Engineer: How does a nanobody grip a site that mixes acidic loops with a stretch rich in proline, glycine and hydrophobic side chains? The target is Arabidopsis thaliana THO complex subunit 6 (THO6).

Target sequence: MYGDATNWNEDEYRESILKEREIETRTVFRTAWAPPARISNPDAFVVASSDGTLAFHSLNSLVSQSASFGYSKGQDVMVAEPERVVRAHEGPAYDVKFYGEDEDALLLSCGDDGRVRGWKWREFAESDVSLHLKENHLKPLLELINPQHKGPWGALSPMPEINAMSVDPQSGSVFTAAGDSCAYCWDVESGKIKMTFKGHSDYLHTVVSRSSASQILTGSEDGTARIWDCKTGKCVKVIGSQDKKSRLRVSSMALDGSESWLVCGQGKNLALWNLPASECVQTIPIPAHVQDVMFDEKQILTVGAEPLLRRFDLNGALLSQIHCAPCSVFSISLHPAGVVAVGGYGGIVDVISQFGSHLCTFRSSSL

Starting nanobody: DVQLVESGGGLVQAGGSLRLSCAASGFTFDKYHMYWGRQAPGKGREWVSGINKFGSHTDYADSVKGRFTISRDNAKNTLYLQMNNLKPEDTALYYCARMSHNDYTFDYWGQGTQVTVSS

Backbone model:
Amino acid sequence: MYGDATNWNEDEYRESILKEREIETRTVFRTAWAPPARISNPDAFVVASSDGTLAFHSLNSLVSQSASFGYSKGQDVMVAEPERVVRAHEGPAYDVKFYGEDEDALLLSCGDDGRVRGWKWREFAESDVSLHLKENHLKPLLELINPQHKGPWGALSPMPEINAMSVDPQSGSVFTAAGDSCAYCWDVESGKIKMTFKGHSDYLHTVVSRSSASQILTGSEDGTARIWDCKTGKCVKVIGSQDKKSRLRVSSMALDGSESWLVCGQGKNLALWNLPASECVQTIPIPAHVQDVMFDEKQILTVGAEPLLRRFDLNGALLSQIHCAPCSVFSISLHPAGVVAVGGYGGIVDVISQFGSHLCTFRSSSL
Amino acid sequence: DVQLVESGGGLVQAGGSLRLSCAASGFTFDKYHMYWGRQAPGKGREWVSGINKFGSHTDYADSVKGRFTISRDNAKNTLYLQMNNLKPEDTALYYCARMSHNDYTFDYWGQGTQVTVSS
Repeated sequence: MYGDATNWNEDEYRESILKEREIETRTVFRTAWAPPARISNPDAFVVASSDGTLAFHSLNSLVSQSASFGYSKGQDVMVAEPERVVRAHEGPAYDVKFYGEDEDALLLSCGDDGRVRGWKWREFAESDVSLHLKENHLKPLLELINPQHKGPWGALSPMPEINAMSVDPQSGSVFTAAGDSCAYCWDVESGKIKMTFKGHSDYLHTVVSRSSASQILTGSEDGTARIWDCKTGKCVKVIGSQDKKSRLRVSSMALDGSESWLVCGQGKNLALWNLPASECVQTIPIPAHVQDVMFDEKQILTVGAEPLLRRFDLNGALLSQIHCAPCSVFSISLHPAGVVAVGGYGGIVDVISQFGSHLCTFRSSSL
Repeated sequence: DVQLVESGGGLVQAGGSLRLSCAASGFTFDKYHMYWGRQAPGKGREWVSGINKFGSHTDYADSVKGRFTISRDNAKNTLYLQMNNLKPEDTALYYCARMSHNDYTFDYWGQGTQVTVSS
């Protein structure tokens, strides 16, 4: 283990090195703040990782662990023990969302195995079992399974992956963005597909519900975003260029609270749309490929293939720029109190206060 | 331009093993599900095996399950098929193929590599 002169535990030393490499090569694809029971203070959030795990962390516990962690500058990032971890998917877990409010919400995850799985958040977050993480085989309450398609030569397609989810709070529907170039609307109670949104020519990266208009928006590898009528399943608008040479995927999208403003991350650009006017109002160049976007009121938060969290106003002016611990960042999660969690390469999560200070930085331990 | 170039075929005795390779170029390999198919003399094309874009899920035709193993190395843009315990009925031209994201058809495949299994 420590490489002292005895070397009696060479197998244990090898296993520790292999485990270290596995932790350092993971990617956090999504973080999500859990709904607070009644609290303005952010505490619980979930981390979805490339190893297919979901890990529950408490910010209070992380801050306590960080305060007792004695490392010098330039050393590795703290490896934190989660309050709970489950293996949610075979292959990467790409997204997490909460369905419902408060402690009765379902924690939903989706991943490379083409499944959405759901757990009661109350049972997932139960603290009584936190000390025995590897023996915790909490079974999902819910499973939605993407359709397989018949291919040529008698093949079945692989189960199409699910890259993103959106929950429409008004209808209670769950929408998925799939690797088969379709989005799906699911009835959570029956586990059946209510609607299929077909028209993209390449797989989907993102889906956002627009409750006020009974619409969803999808972003695709084909370089377009599309707006769909949820009642008919028909595409009502195509946004962006269908460039023949474009590799400019629409990687992320977000609506503001009014659902009138749409921001699209596409390649090294943010495109800002006013939807009532059906016009692209602003294009903001970004030095690195955009990987996530969101609105904070009328401000735009974005992360990408660089260690930066950037904030812009609707006119495209840079309002702030904060260094992030992951060298490439895939997820922004904003708590109503203004605390932000970002996650990315190396399994690293960085939690940033509403004032821009770093509250904690860690690698999520799993399995 | 998309290219798929198979290699590693040859003549082998029944019970033997071969490892096929497929070098991919002209596209982002790790964004695509990949497949092996084969065509025996005088027969139509037959699906052999498939692997999703990250290698987390594999599937096999019943006729090869337990004997063949598909894998991929996304850093090298290469697809593999390890074929063990070969039988004369495995004699075929073997192709790697890329699945279209749009309509679940194979939009590109290579020229193939010949596998001949003698009894």

Analyst: Every structure and change in binding here is computed, not measured. Numbering is sequential along each chain, without an antibody scheme.

Engineer: The start has no reliable pose, so the contacts of its CDR2 residue Asp59 are unknown. Is binding better with isoleucine in place of Asp59?

Analyst: Not better; predicted binding is about unchanged, although Ile59 lies against target Leu156, Ser157 and Pro158.

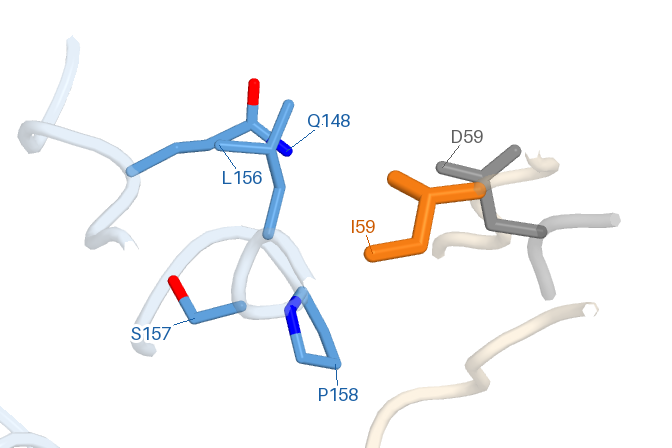
Isoleucine (orange) in place of Asp59 (gray), with target Gln148 and Leu156 to Pro158 (blue). These views use one predicted model apiece and draw its polar contacts as dashes; only those that persist from model to model count as bonds in the text.

Engineer: Does threonine in place of Asp59 tighten or loosen the modelled complex?

Analyst: Neither, and the pose remains uncertain. The start is still the current lead.

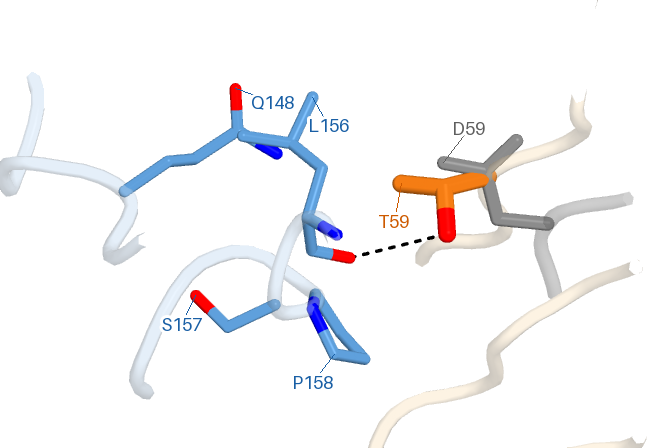
Threonine in place of Asp59, with target Gln148 and Leu156 to Pro158.

Engineer: Does predicted binding survive valine in place of Asp59?

Analyst: Yes, and it improves, making this the current lead. Val59 grazes target Gln148, Leu156, Ser157 and Pro158. A small nonpolar group may suit this spot, since neither larger isoleucine nor polar threonine helps, but such light contacts explain little.

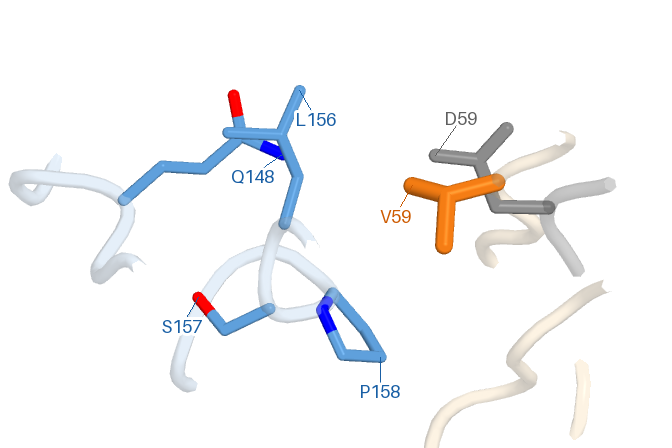
Valine in place of Asp59, with target Gln148 and Leu156 to Pro158.

Engineer: In CDR3, Tyr104 rests on target His149 and Asp180. Does leucine in its place make the association less stable?

Analyst: Yes, the predicted association is less stable, so tyrosine stays. No dependable pose remains, which suggests that this surface needs a flat aromatic ring.

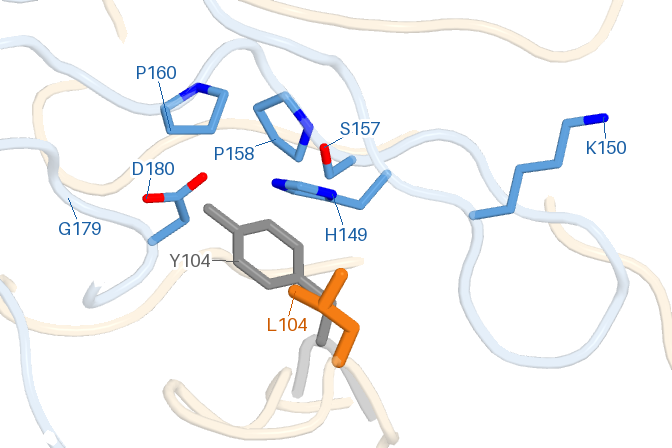
Leucine in place of Tyr104, with target His149, Pro160 and Asp180.

Engineer: Binder His57 contacts target Pro158 and Met159, hydrogen-bonding to the latter's backbone, while CDR3's Met99 brushes target Ser157. Is binding better with asparagine in place of His57 and phenylalanine in place of Met99?

Analyst: No, it is predicted to be about the same, and neither is kept. Asn57 retains the packing without the hydrogen bond, and Phe99 only skims target Pro152. Gains and losses elsewhere may cancel.

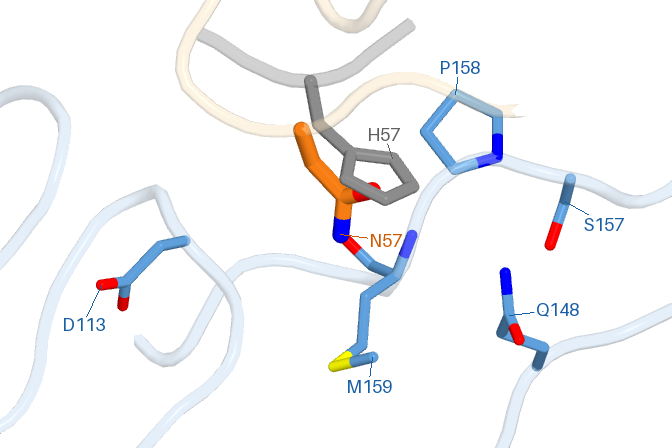
Asparagine in place of His57, with target Pro158 and Met159.

Engineer: Binder Ser56 touches target Glu90 and hydrogen-bonds to Asp112. Does tyrosine there, with phenylalanine in place of Tyr104 against target His149 and Asp180, tighten or loosen the complex?

Analyst: Neither, in the model, so the current lead stands. Tyr56 trades the hydrogen bond for packing along target Glu90, Gly91 and Pro92. Phe104 keeps both of tyrosine's partners, consistent with the ring mattering more than the hydroxyl.

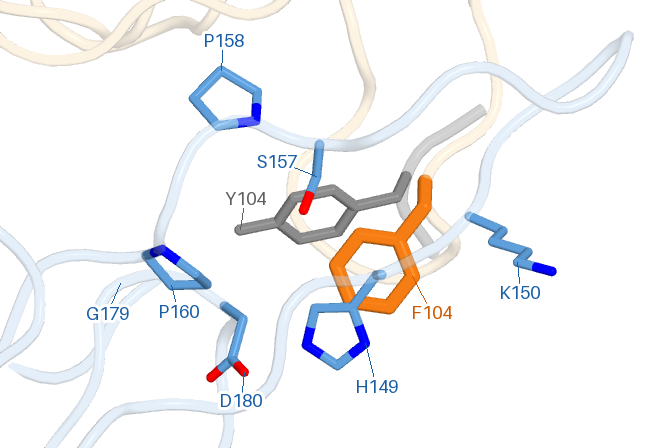
Phenylalanine in place of Tyr104, with target His149 and Asp180.

Engineer: CDR2's Phe54 sits on target Gly91, Pro92 and Asp112. Does binding survive arginine there, plus tryptophan in place of Met99, which hardly reaches target Ser157?

Analyst: Yes, and predicted binding improves; both edits join the current lead. Arg54 meets target Pro92 and Asp112, and Trp99 presses on target Gly151 and Ser157. Positive charge near an acid may help, as may a broader ring, but neither edit is isolated.

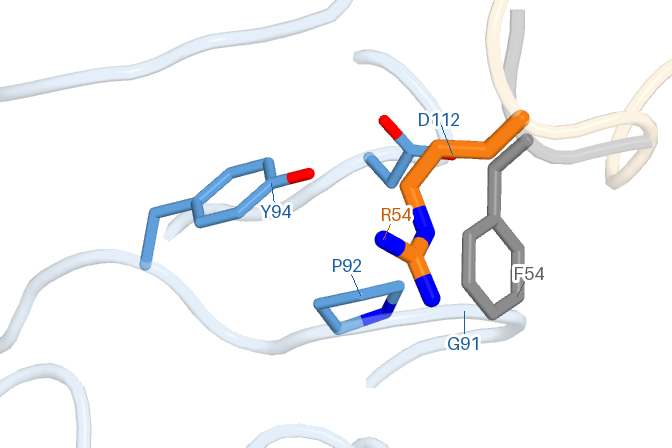
Arginine in place of Phe54, with target Gly91, Pro92, Tyr94 and Asp112.

Engineer: Binder Ile51 just reaches target Pro158. Does leucine in its place destabilize the association?

Analyst: No, computed stability is about the same, and isoleucine stays. Leu51 makes the same marginal contact, probably too slight for its shape to matter.

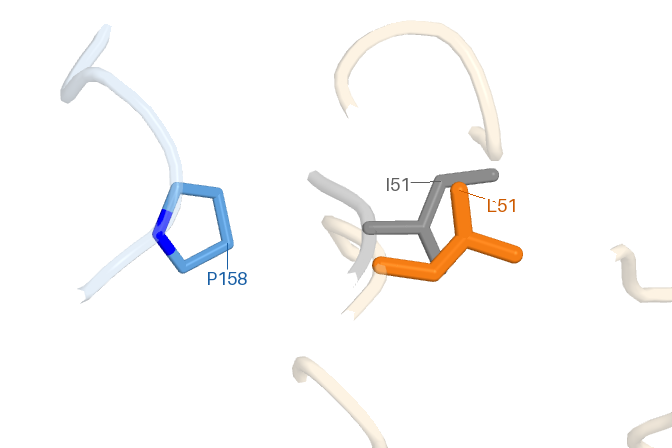
Leucine in place of Ile51, with target Pro158.

Engineer: CDR2's Asn52 leans on target Pro158, and CDR3's Asn102 touches target Ser201 and hydrogen-bonds to its backbone. Is binding better with valine in place of Asn52 and serine in place of Asn102?

Analyst: Not better; the prediction hardly moves, so neither carries forward. Val52 still meets Pro158. Ser102 stays against Ser201 while its backbone bonds to target Lys198, plausibly an even trade.

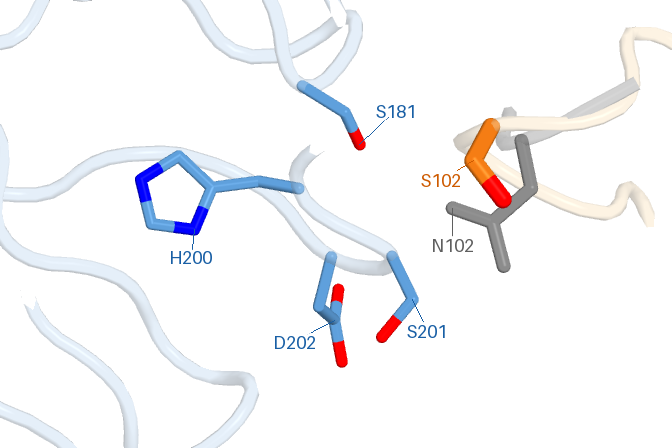
Serine in place of Asn102, with target Ser181, His200, Ser201 and Asp202.

Engineer: Does serine in place of Asn102 alone, beside target Ser201, tighten or loosen the modelled complex?

Analyst: Neither, and the current lead holds. The same hydrogen-bond swap appears, suggesting that the valine is roughly neutral too.

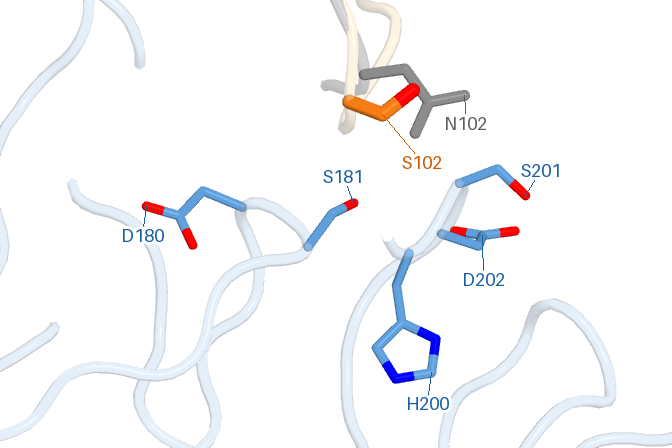
Serine in place of Asn102, with target Asp180, Ser181 and Ser201.

Engineer: Take those asparagines again, on target Pro158 and Ser201. Does binding survive lysine in place of Asn52 and glycine in place of Asn102?

Analyst: Yes, and predicted binding improves greatly. This becomes the current lead. Lys52 forms salt bridges with target Asp112 and Glu161 and hydrogen-bonds to the backbones of Asp112 and Met159. Gly102 bonds backbone to backbone with target Ser201, and binder His101 gains a backbone bond to target Ser181. Lysine probably satisfies a cluster of oxygens while glycine lets CDR3 sit closer, though the credit belongs to the pair.

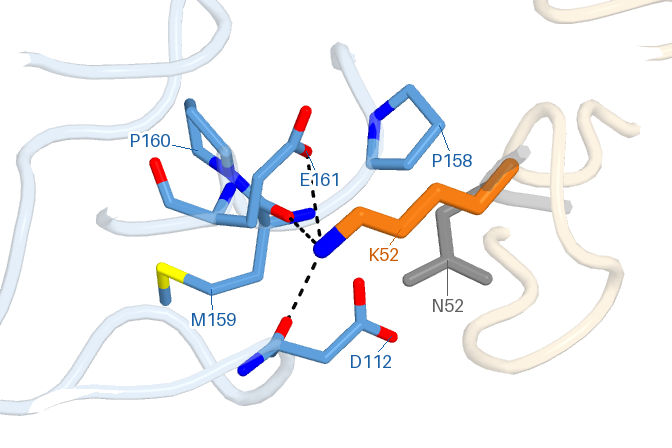
Lysine in place of Asn52, with target Asp112, Pro158, Met159 and Glu161.

Engineer: Binder Arg54 now forms a salt bridge with target Asp112, and Gly102 has that backbone bond. Do histidine in place of Arg54 and leucine in place of Gly102 make the association less stable?

Analyst: Yes, far less stable in the model, so both are dropped. His54 finds no lasting contact, and Leu102 touches target Ser201 without the backbone bond. Lost charge, added bulk or both could be responsible.

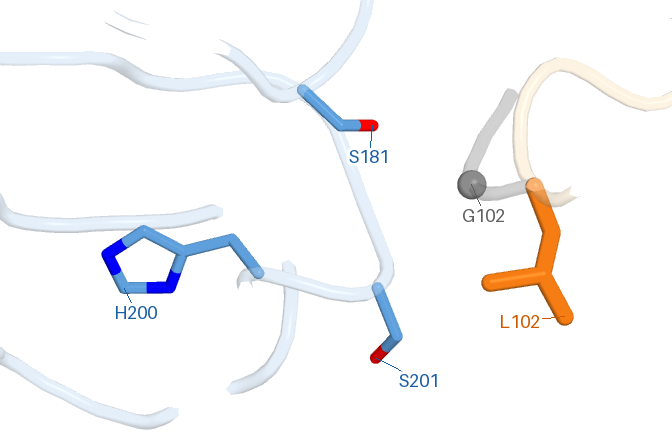
Leucine in place of Gly102, with target Ser181, His200 and Ser201.

Engineer: Binder Lys53 pairs with target Glu161 and rests on Tyr203, while binder Ser56 hydrogen-bonds to target Asp112. Is binding better with histidine in place of Lys53 and tyrosine in place of Ser56?

Analyst: No, predicted binding is much the same, and neither is kept. His53 hydrogen-bonds to Glu161, and Tyr56 covers target Gly91, Pro92 and Asp112. The new packing may offset the lost salt bridge.

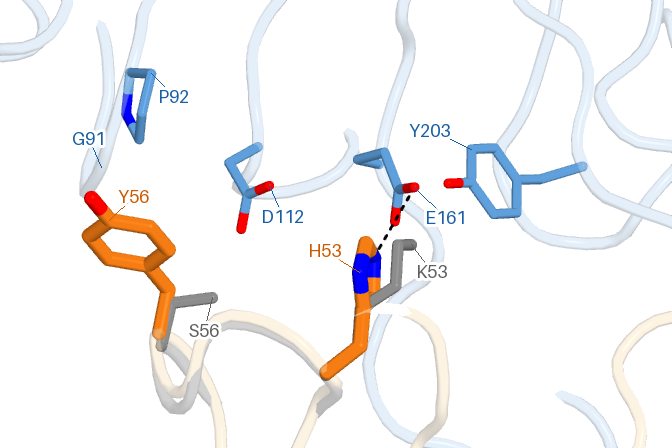
Histidine in place of Lys53 and tyrosine in place of Ser56, with target Pro92, Asp112, Glu161 and Tyr203.

Engineer: Besides its backbone bond, binder His101 lies against target Asp202 and Tyr203. Does leucine there, with histidine in place of Lys53 beside target Glu161, tighten or loosen the complex?

Analyst: Neither; the modelled complex is about as stable, and the current lead remains. Leu101 preserves those contacts, so the histidine ring seems dispensable there. His53 only grazes Glu161, suggesting that Lys53's salt bridge is not essential.

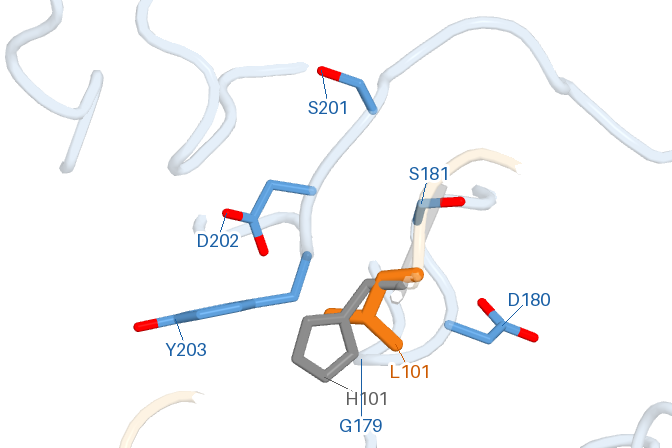
Leucine in place of His101, with target Ser181, Asp202 and Tyr203.

Engineer: Which design ranks best overall?

Analyst: The one carrying Lys52, Arg54, Val59, Trp99 and Gly102. It has a confidently modelled interface and is predicted to bind far better than the start.

Its sequence: DVQLVESGGGLVQAGGSLRLSCAASGFTFDKYHMYWGRQAPGKGREWVSGIKKRGSHTVYADSVKGRFTISRDNAKNTLYLQMNNLKPEDTALYYCARWSHGDYTFDYWGQGTQVTVSS

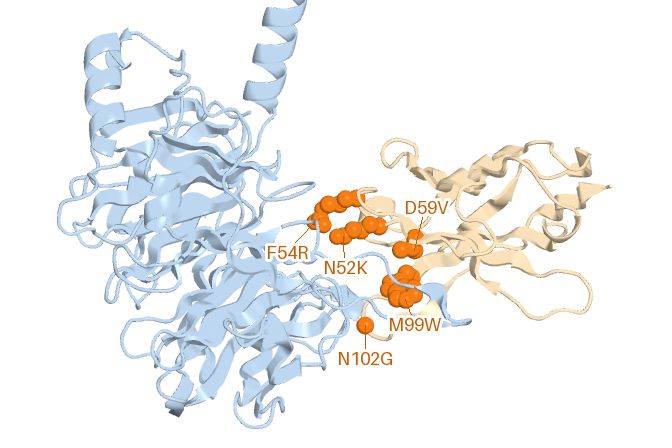
The final complex, with the target pale blue, the binder pale orange and side chains that differ from the start as orange spheres.

Engineer: What does this target want from a binder?

Analyst: The predictions favor positive CDR2 side chains, Lys52 and Arg54, facing the acidic patch of target Asp112 and Glu161. In CDR3 they favor broad Trp99 against target Gly151 and Ser157, and tiny Gly102 against Ser201, although all four arrive in paired edits. They also favor compact, nonpolar Val59 beside target Leu156 and an aromatic ring at binder position 104. Binder Tyr35, Trp47 and Phe106, never varied, cover the target's hydrophobic stretch from Pro152 to Leu156.

Binder positions 51, 53, 56, 57 and 101 appear to tolerate the replacements tried. The predictions argue against leucine at 104, and against giving up the charge at 54 while adding bulk at 102.